Side-chain substitutions in a nanobody against ribosomal protein bL9

The target is bL9, a protein of the large subunit of the bacterial ribosome. The site of interest comprises a helix, a neighbouring strand and nearby loops.

Target sequence: MDVILLERINKLGQMGETVKVRDGYARNFLLPQGKALRANAANKTRFETERATLEARNLERKSEAQTVAEALAGKSFIVVRSAGETGQLYGSVAARDVVEILGAEGFNIGRNQVELNTPIKTIGLHNVTLHLHAEVELQVELNVARSAEEAERQSKGESLTSADAIYGVDEDALRPEDFFDPEADGNEDDE

Starting nanobody (VHH) sequence: QVQLVESGGGLVQAGGSLRLSCGASGTDFIVIAMGWYRQASGKQRELVASITSDGSTKYADSVKGRFTISRDNAKNTVYLQMNSLKPEDTAVYYCKADLRLRNVEIKYWGQGTQVTVSS

Predicted complex (target, then binder):
Amino acid sequence: MDVILLERINKLGQMGETVKVRDGYARNFLLPQGKALRANAANKTRFETERATLEARNLERKSEAQTVAEALAGKSFIVVRSAGETGQLYGSVAARDVVEILGAEGFNIGRNQVELNTPIKTIGLHNVTLHLHAEVELQVELNVARSAEEAERQSKGESLTSADAIYGVDEDALRPEDFFDPEADGNEDDE
Amino acid sequence: QVQLVESGGGLVQAGGSLRLSCGASGTDFIVIAMGWYRQASGKQRELVASITSDGSTKYADSVKGRFTISRDNAKNTVYLQMNSLKPEDTAVYYCKADLRLRNVEIKYWGQGTQVTVSS
């Protein structure tokens, strides 16, 4: 089914673009949620008539995402989990757990907005990417520890397990490839 | 309040050139890196070129020798000079900026600019 997008949708297309999608995806998600219109001449004309309003709505959503990103600034989320002596978790921290952790702090983030390729399986400081808007991304820090006391020690530099996340912005560590998540790039023909 | 504004896209004949620009506007940020991605219809977004604040660059193999990324730190603007354009370079080109606000690195994307290369 061909549809006209009413907003930018990652991996699908830009606002106003006509894209071909599975019928079920259009019928059960895009069309009912107002994210797309069926592609026909009348709806193309309707989209062009509404373009300015849709663009203003996108800017408003982006501004809201920027506000959420600023509220998340400088926050580190303590996650207490059972782990062995070597720091291996008995379970893991998955994307759904991140949603719950952020929700407990007052941040309403959807599961589809959490980028976590592999569940977290060790204690330490871990970075998780949040897609707050198609145009706005933020990394947040999870401090996974066996206790609140251990989390405080980790926040002070003890048991560093992710050098890039802990060192912050350091020109010696800031290479072009370090800024561009391999998963986001597809990591195909990069050197 | 941070905005990325892309410009310079358009229609060009194969073998021609275009220069894209992307300016980051707003206050209270430090540019860490800026770069360009592209997405052809029905394909995944791919890295084209990036440049860090200290001038280090990276290019996709498919554009090496043809594209040059540069920056104007005073204007927080990045440029992509695209020479010897081929039809396979046809895509929407997105600016990406990694900005530090306070103690948080936030990644911003532009809305994209279309580049169409005709044979």
């Amino acid at each position: 089914m061909d549809v006209i997008l009413l907003e930018r949708i990652n991996k699908l297309g830009q606002m106003g673009e006509t894209v071909k999608v599975r019928d079920g995806y259009a019928r059960n998600f895009l069309l009912p949620q107002g994210k797309a219109l069926r592609a026909n001449a009348a709806n193309k004309t309707r989209f062009e008539t509404e373009r300015a309003t849709l663009e203003a709505r996108n800017l408003e959503r982006k501004s809201e995402a920027q506000t959420v990103a600023e509220a998340l600034a400088g926050k580190s989320f303590i996650v207490v989990r059972s782990a062995g002596e070597t720091g291996q978790l008995y379970g893991s921290v998955a994307a759904r757990d991140v949603v719950e952790i952020l929700g407990a702090e007052g941040f309403n983030i959807g599961r589809n907005q959490v980028e976590l390729n592999t569940p977290i399986k060790t204690i330490g400081l871990h970075n998780v990417t949040l897609h707050l808007h198609a145009e706005v991304e933020l990394q947040v820090e999870l401090n996974v520890a066996r206790s609140a006391e251990e989390a405080e020690r980790q926040s002070k530099g003890e048991s560093l397990t992710s050098a890039d996340a802990i060192y912050g912005v350091d020109e010696d560590a800031l290479r072009p490839e370090d800024f561009f998540d391999p998963e986001a790039d597809g990591n195909e023909d990069d050197e | 309040q941070v905005q990325l504004v892309e410009s310079g896209g358009g229609l060009v004949q194969a073998g021609g050139s275009l220069r894209l620009s992307c300016g980051a506007s707003g206050t209270d940020f430090i540019v860490i890196a800026m770069g360009w991605y592209r997405q052809a219809s029905g394909k995944q977004r791919e890295l084209v070129a990036s440049i860090t604040s200290d001038g280090s660059t990276k290019y996709a193999d498919s554009v090496k020798g043809r594209f040059t990324i540069s920056r104007d730190n005073a204007k927080n603007t990045v440029y992509l000079q695209m020479n010897s354009l081929k039809p396979e370079d046809t895509a929407v080109y997105y600016c990406k900026a990694d900005l530090r606000l306070r103690n948080v690195e936030i990644k911003y994307w532009g809305q994209g600019t279309q580049v169409t290369v005709s044979s």

All structures and binding outcomes here are computed predictions, with no experimental measurement behind them. Residues are numbered sequentially along each chain, not by an antibody scheme, and belong to the binder unless marked as the target's. Each variant is made from and compared with the template, the best design so far. The first template is the starting nanobody, which has no reliable modelled position on the target.

Problem: Would K58H, in CDR2, be predicted to tighten or loosen the grip on the target?

Solution: Loosen it. A long, positive lysine gives way to a shorter, mostly neutral ring. Neither design docks convincingly, so there are no contacts to explain the decline.

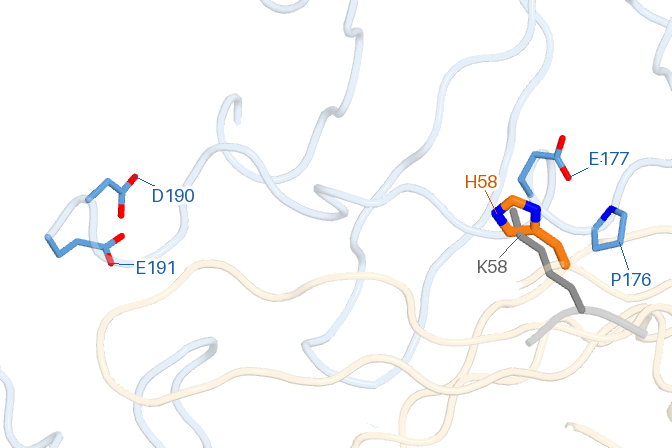
K58H is shown with target P176, E177, D190 and E191, the old side chain in gray, the new in orange and target residues in blue. Dashes in these pictures mark polar contacts in a single prediction; the description keeps to bonds found in a majority of the models.

Problem: Were the binder to carry K96M/K107Q, in CDR3, how would it fare relative to the template?

Solution: Likely worse. Two positive charges are replaced by neutral side chains, one hydrophobic and one polar. The binder's placement remains uncertain, and neither substitution can be singled out.

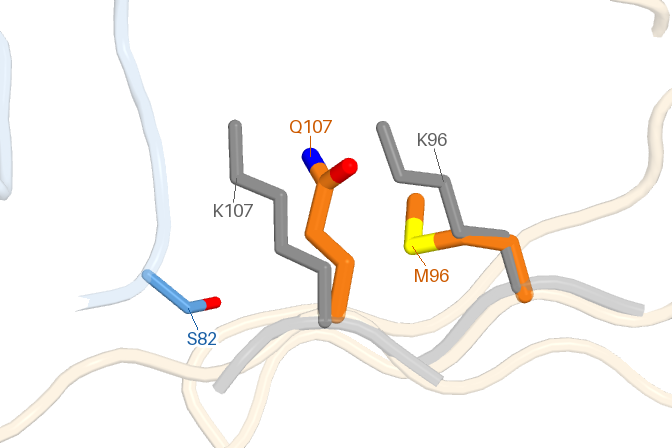
K96M/K107Q appears with target S82, the old binder laid onto the new pose.

Problem: Is K58I predicted to be deleterious to binding?

Solution: No, it is about neutral. A branched hydrocarbon is tolerated in place of this CDR2 lysine, which suggests that lost charge alone does not account for the histidine result. There is still no dependable pose, and the starting design remains the template.

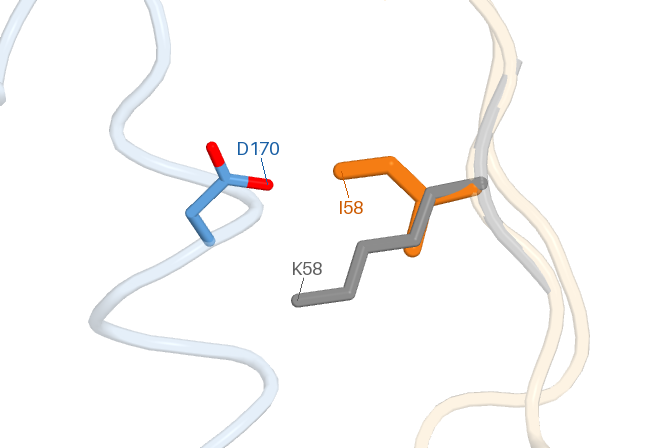
K58I appears with target D170, the old binder laid onto the new pose.

Problem: Would E105K/K107I, in CDR3, tighten or loosen the modelled grip?

Solution: Tighten it, and this variant becomes the template. A defined pose emerges in which K105 lies against target Q139 and I107 against target E137, each forming a backbone-to-backbone hydrogen bond with its partner. This pattern suggests that CDR3 pairs with the edge of the target strand.

Isoleucine favors an extended backbone, and replacing glutamate with lysine may suit an acidic target. Either could help, but the two effects are not separated.

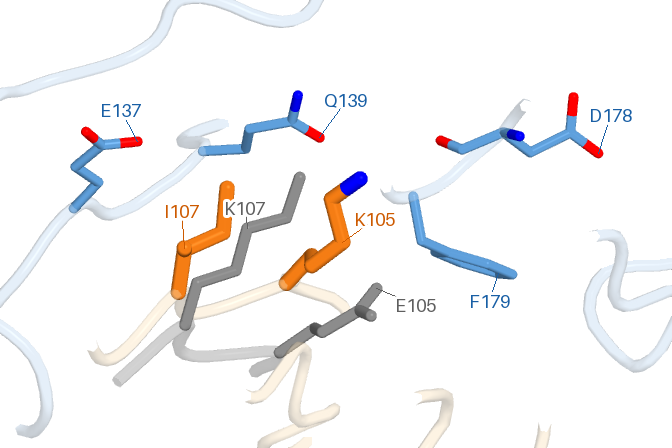
E105K/K107I is shown with target E137, Q139, D178 and F179.

Problem: Were the binder to carry I106Y/Y108H, in CDR3, how would it compare with the template?

Solution: Likely far worse. In the template, I106 rests on target L138, while Y108 meets target Q66 in the helix and V136 in the strand. The variant loses its defined pose. Tyrosine may be too bulky at 106, or histidine may fit poorly between helix and strand.

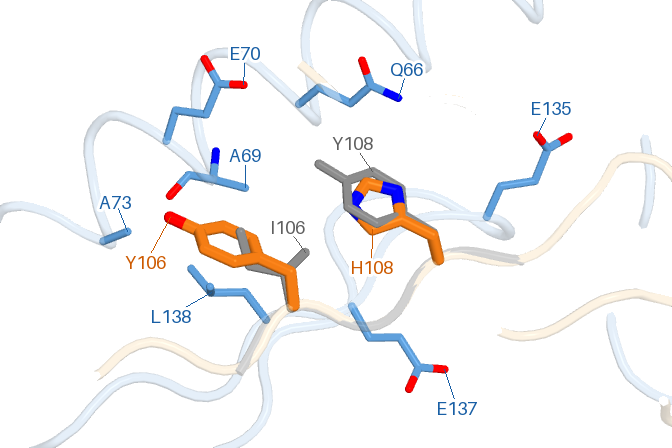
I106Y/Y108H is laid onto the template's pose beside target Q66, A69, E70, A73, E135, E137 and L138.

Problem: Is I32F/K58Y, spanning CDR1 and CDR2, expected to harm binding?

Solution: Yes, severely. The template touches the target's C-terminal tail, with I32 against target F179 and K58 against target P176. With aromatic rings at both positions, the binder can no longer be placed reliably. Crowding at either is a plausible cause.

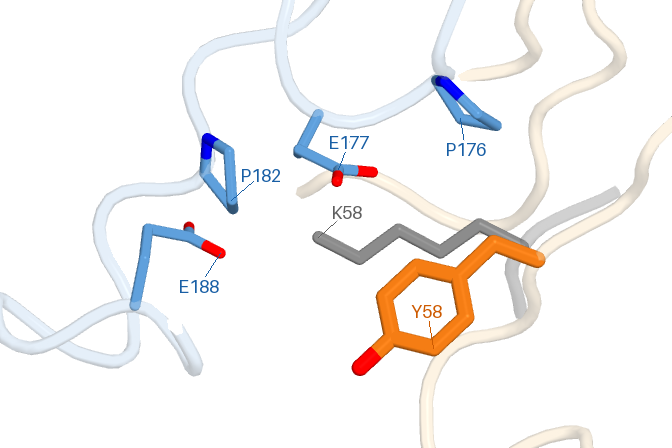
K58Y is laid onto the template's pose near target P176, E177, P182 and E188.

Problem: Would S56F/R100I, in CDR2 and CDR3, tighten or loosen the predicted grip?

Solution: Loosen it greatly. The small S56 sits against target P176, whereas R100 has no consistent partner, and the variant finds no convincing pose. Phenylalanine may not fit beside the proline, or isoleucine may alter the charge or shape of CDR3 unfavorably.

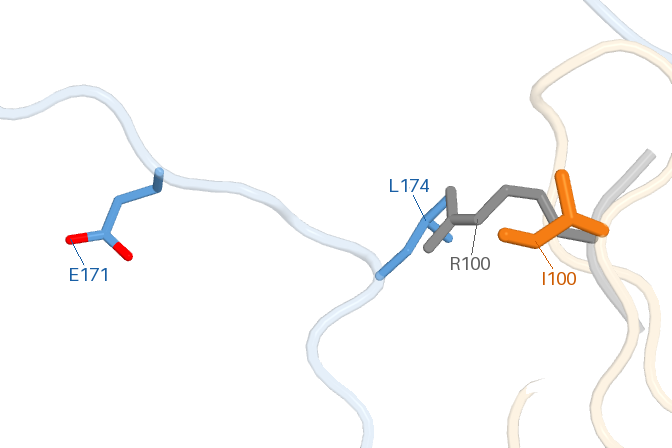
R100I is shown with target E171 and L174.

Problem: Were CDR3 to carry K105N/Y108K, how would the binder fare against the target?

Solution: Likely much worse than the template. There, K105 pairs with target Q139 and Y108 contacts target Q66 and V136, but the variant has no trustworthy placement. Asparagine is a poor strand former, and lysine puts a charge beside a hydrophobic valine, so either might undermine the pairing.

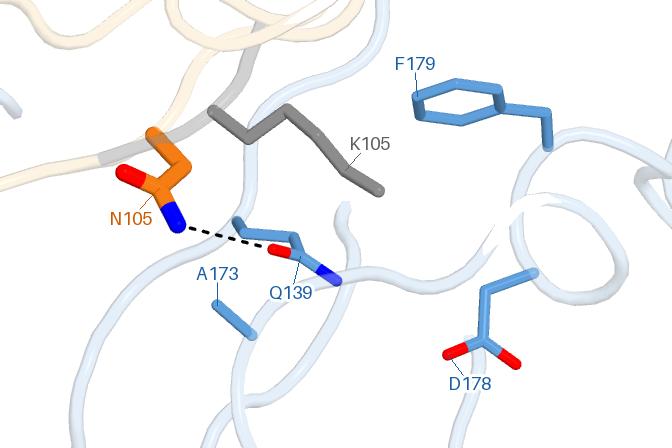
K105N is shown with target Q139, A173, D178 and F179.

Problem: Is D98E, in CDR3, deleterious to computed binding?

Solution: No, it is neutral. The longer acid keeps both the charge and the contact with target F179. Elsewhere, Q1 gains packing and a hydrogen bond with target S63, and Y37 gains a hydrogen bond to target D185. These additions bring no clear advantage, so the template stays.

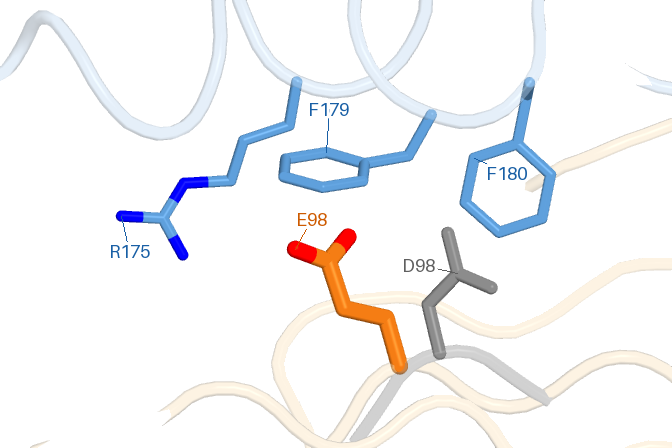
D98E is shown with target R175, F179 and F180.

Problem: Would I32F/A33L, in CDR1, be expected to tighten or loosen the grip?

Solution: Loosen it sharply. Both original residues lie against target F179, and enlarging them together leaves no dependable pose, perhaps for lack of room. Both variants containing I32F fare badly, which casts suspicion on it without isolating it.

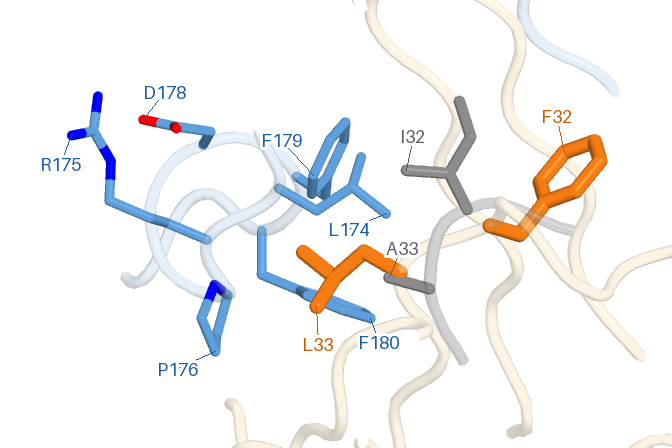
I32F/A33L is laid onto the template's pose beside target L174, R175, P176, D178, F179 and F180.

Problem: Were the binder to carry S56G, in CDR2, how would it fare relative to the template?

Solution: Likely on par. Removing the side chain gives up the contact with target P176 at no evident cost, suggesting that it contributes little. The template keeps its serine.

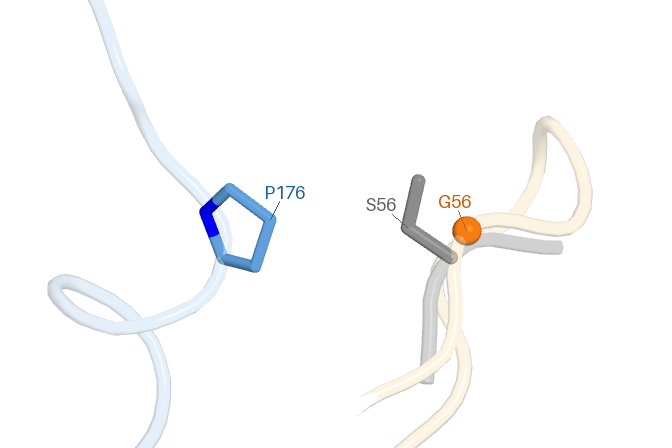
S56G is shown with target P176.

Problem: Is T52Y/I107N, in CDR2 and CDR3, predicted to be deleterious to binding?

Solution: Yes, strongly. In the template, T52 touches target L174 and P176, and I107 pairs with target E137. The variant does not dock reliably. Tyrosine could crowd the target's tail, while asparagine could disfavor the extended backbone that pairing requires.

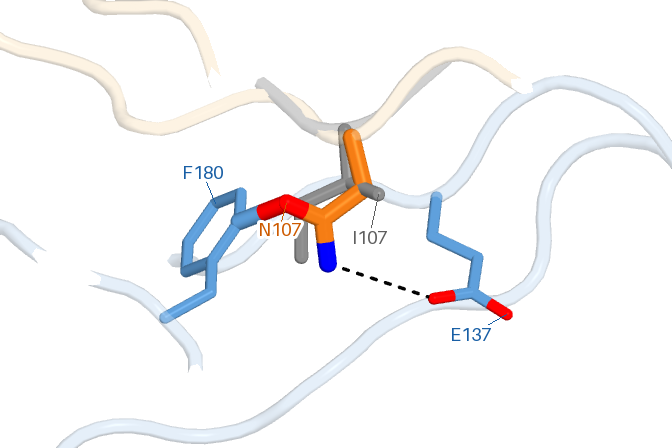
I107N is shown with target E137 and F180.

Problem: Would K96R/D98N, in CDR3, tighten or loosen the modelled grip?

Solution: Loosen it. K96 donates a hydrogen bond to the backbone of target F179 and leans on target F180, but arginine only grazes them. N98 loses the contact that aspartate makes with target F179. As the pose shifts, N103 gains a hydrogen bond to the backbone of target G74 and T52 leaves target P176. Even conservative replacements can apparently upset the local geometry.

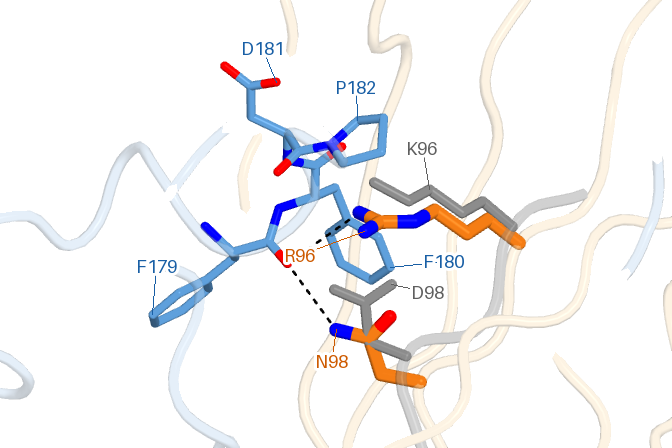
K96R/D98N is shown with target F179, F180, D181 and P182.

Problem: Were the binder to carry S50H/I107K, in CDR2 and CDR3, how would it fare?

Solution: Likely worse than the template. S50 fits against target F180, which histidine merely brushes. The restored lysine at 107 keeps both the packing and the backbone hydrogen bond with target E137, so the pairing does not strictly need isoleucine. However, K105 no longer packs against target Q139. The cost could stem from either substitution.

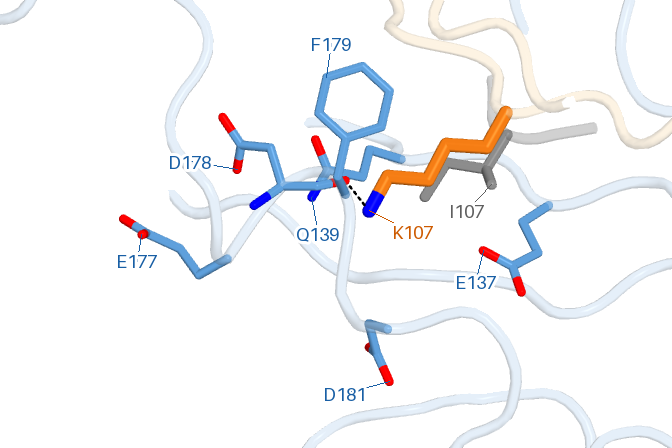
I107K is shown with target E137, Q139, E177, D178, F179 and D181.

Problem: Is Y108V, in CDR3, expected to be deleterious to binding?

Solution: No, it is neutral, and the template is unchanged. Valine trades tyrosine's packing against target Q66 and V136 for glancing contact with target K62 and E135. The backbone of W109 gains a hydrogen bond to target K62, which may compensate. An aromatic ring thus appears dispensable at 108, at least when a hydrophobic strand former replaces it.

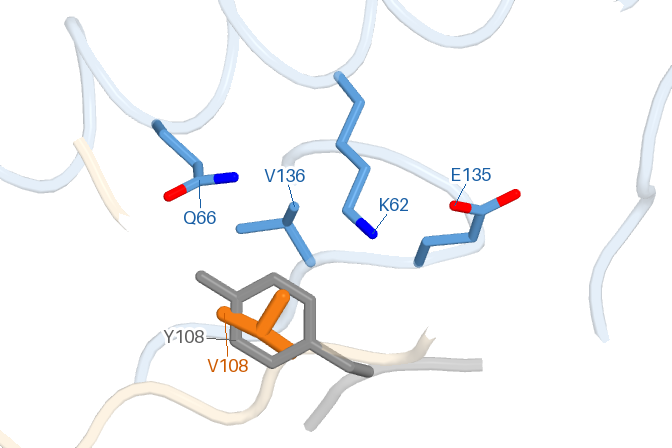
Y108V is shown with target K62, Q66, E135 and V136.

Problem: Would R100K/N103R, in CDR3, tighten or loosen the predicted grip?

Solution: Tighten it, and both substitutions enter the template. Position 100 has no lasting target contact with either side chain. N103 also lacks a partner, but the longer, positive R103 forms a salt bridge with target E141, just beyond the paired strand. That bridge is a plausible source of the gain, although N103R is not tested alone.

The pose also moves, parting S50 from target F180, T52 from target P176 and Y94 from target Q14. Those contacts therefore seem inessential.

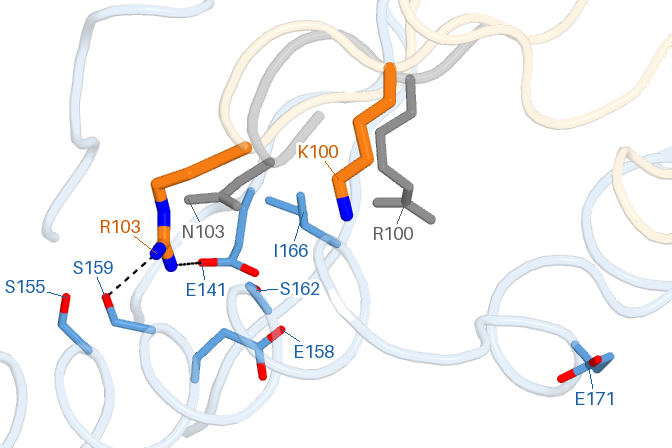
R100K/N103R is shown with target E141, S155, E158, S159, S162, I166 and E171.

Problem: Were the binder to carry V104A, in CDR3, how would it compare with the template?

Solution: Likely better, and the substitution is carried forward. Valine contacts target A73 and L138. Alanine keeps both and, with a shift in pose, also reaches target V140. The smaller side chain probably lets the loop settle closer to the hydrophobic patch between helix and strand.

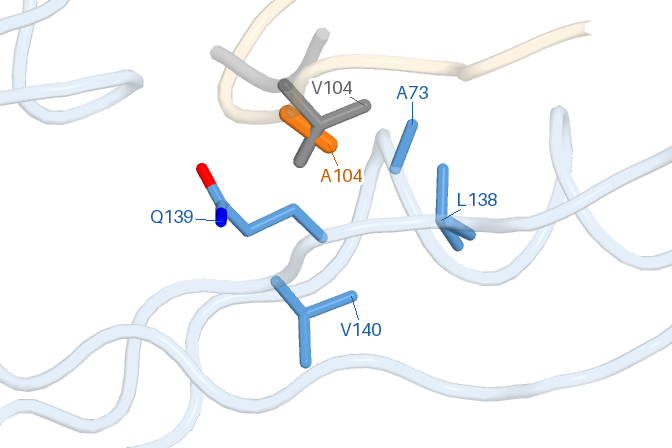
V104A is shown with target A73, L138, Q139 and V140.

Problem: Is T52S/D98E, in CDR2 and CDR3, deleterious to predicted binding?

Solution: No, it is neutral. Neither threonine nor serine at 52 holds a target contact. D98 has no regular partner in this template either, while the longer glutamate reaches target F179 as the pose shifts. The extra tail contact brings no clear benefit, and the template stays.

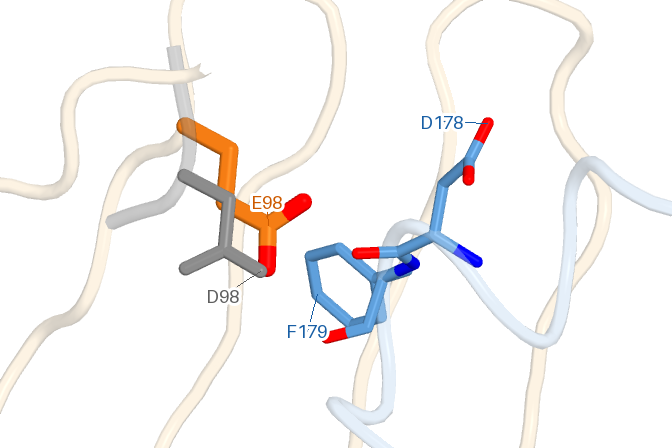
D98E is shown with target D178 and F179.

The best design overall carries R100K/N103R/V104A/E105K/K107I. It is predicted to bind far better than the starting nanobody, with moderate confidence in the modelled interface.

Final sequence: QVQLVESGGGLVQAGGSLRLSCGASGTDFIVIAMGWYRQASGKQRELVASITSDGSTKYADSVKGRFTISRDNAKNTVYLQMNSLKPEDTAVYYCKADLKLRRAKIIYWGQGTQVTVSS

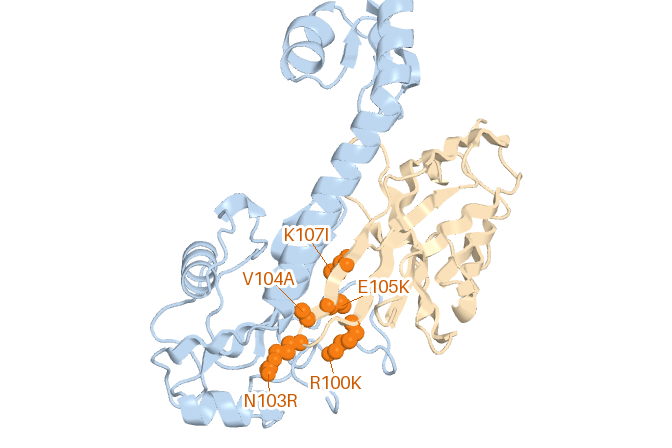
The whole final complex is shown with the target in pale blue, the binder in pale orange and the side chains that differ from the start as orange spheres.

The predictions favor a CDR3 that runs alongside the target strand. Backbone hydrogen bonds join K105 to target Q139, I107 to target E137 and the adjoining framework residue W109 to target E135, with W109 also hydrogen bonding to target E137. Side chains suited to an extended backbone appear best here: lysine at 105 and isoleucine at 106 and 107. Position 104 prefers alanine to valine against target A73, L138 and V140. Position 108 accepts valine or tyrosine, the latter contacting target K62, Q66 and V136.

Along the target helix, Q1 meets target L59 and S63, the V2 backbone bonds to target K62 and Q66, L101 lies against target E70 and A73, and R102 touches target G74. No variant tests alternatives at these positions. Arginine at 103, introduced with lysine at 100, is also favored, although its salt bridge is not among the final model's main contacts.

The predictions argue against bulkier residues at 32, 33, 50, 52, 56 and 106, asparagine at 105 or 107, histidine or lysine at 108, and replacing K96, though each warning rests on paired substitutions. They give little reason to pursue extra contacts with the target's tail, and instead favor a close fit where its helix and strand meet.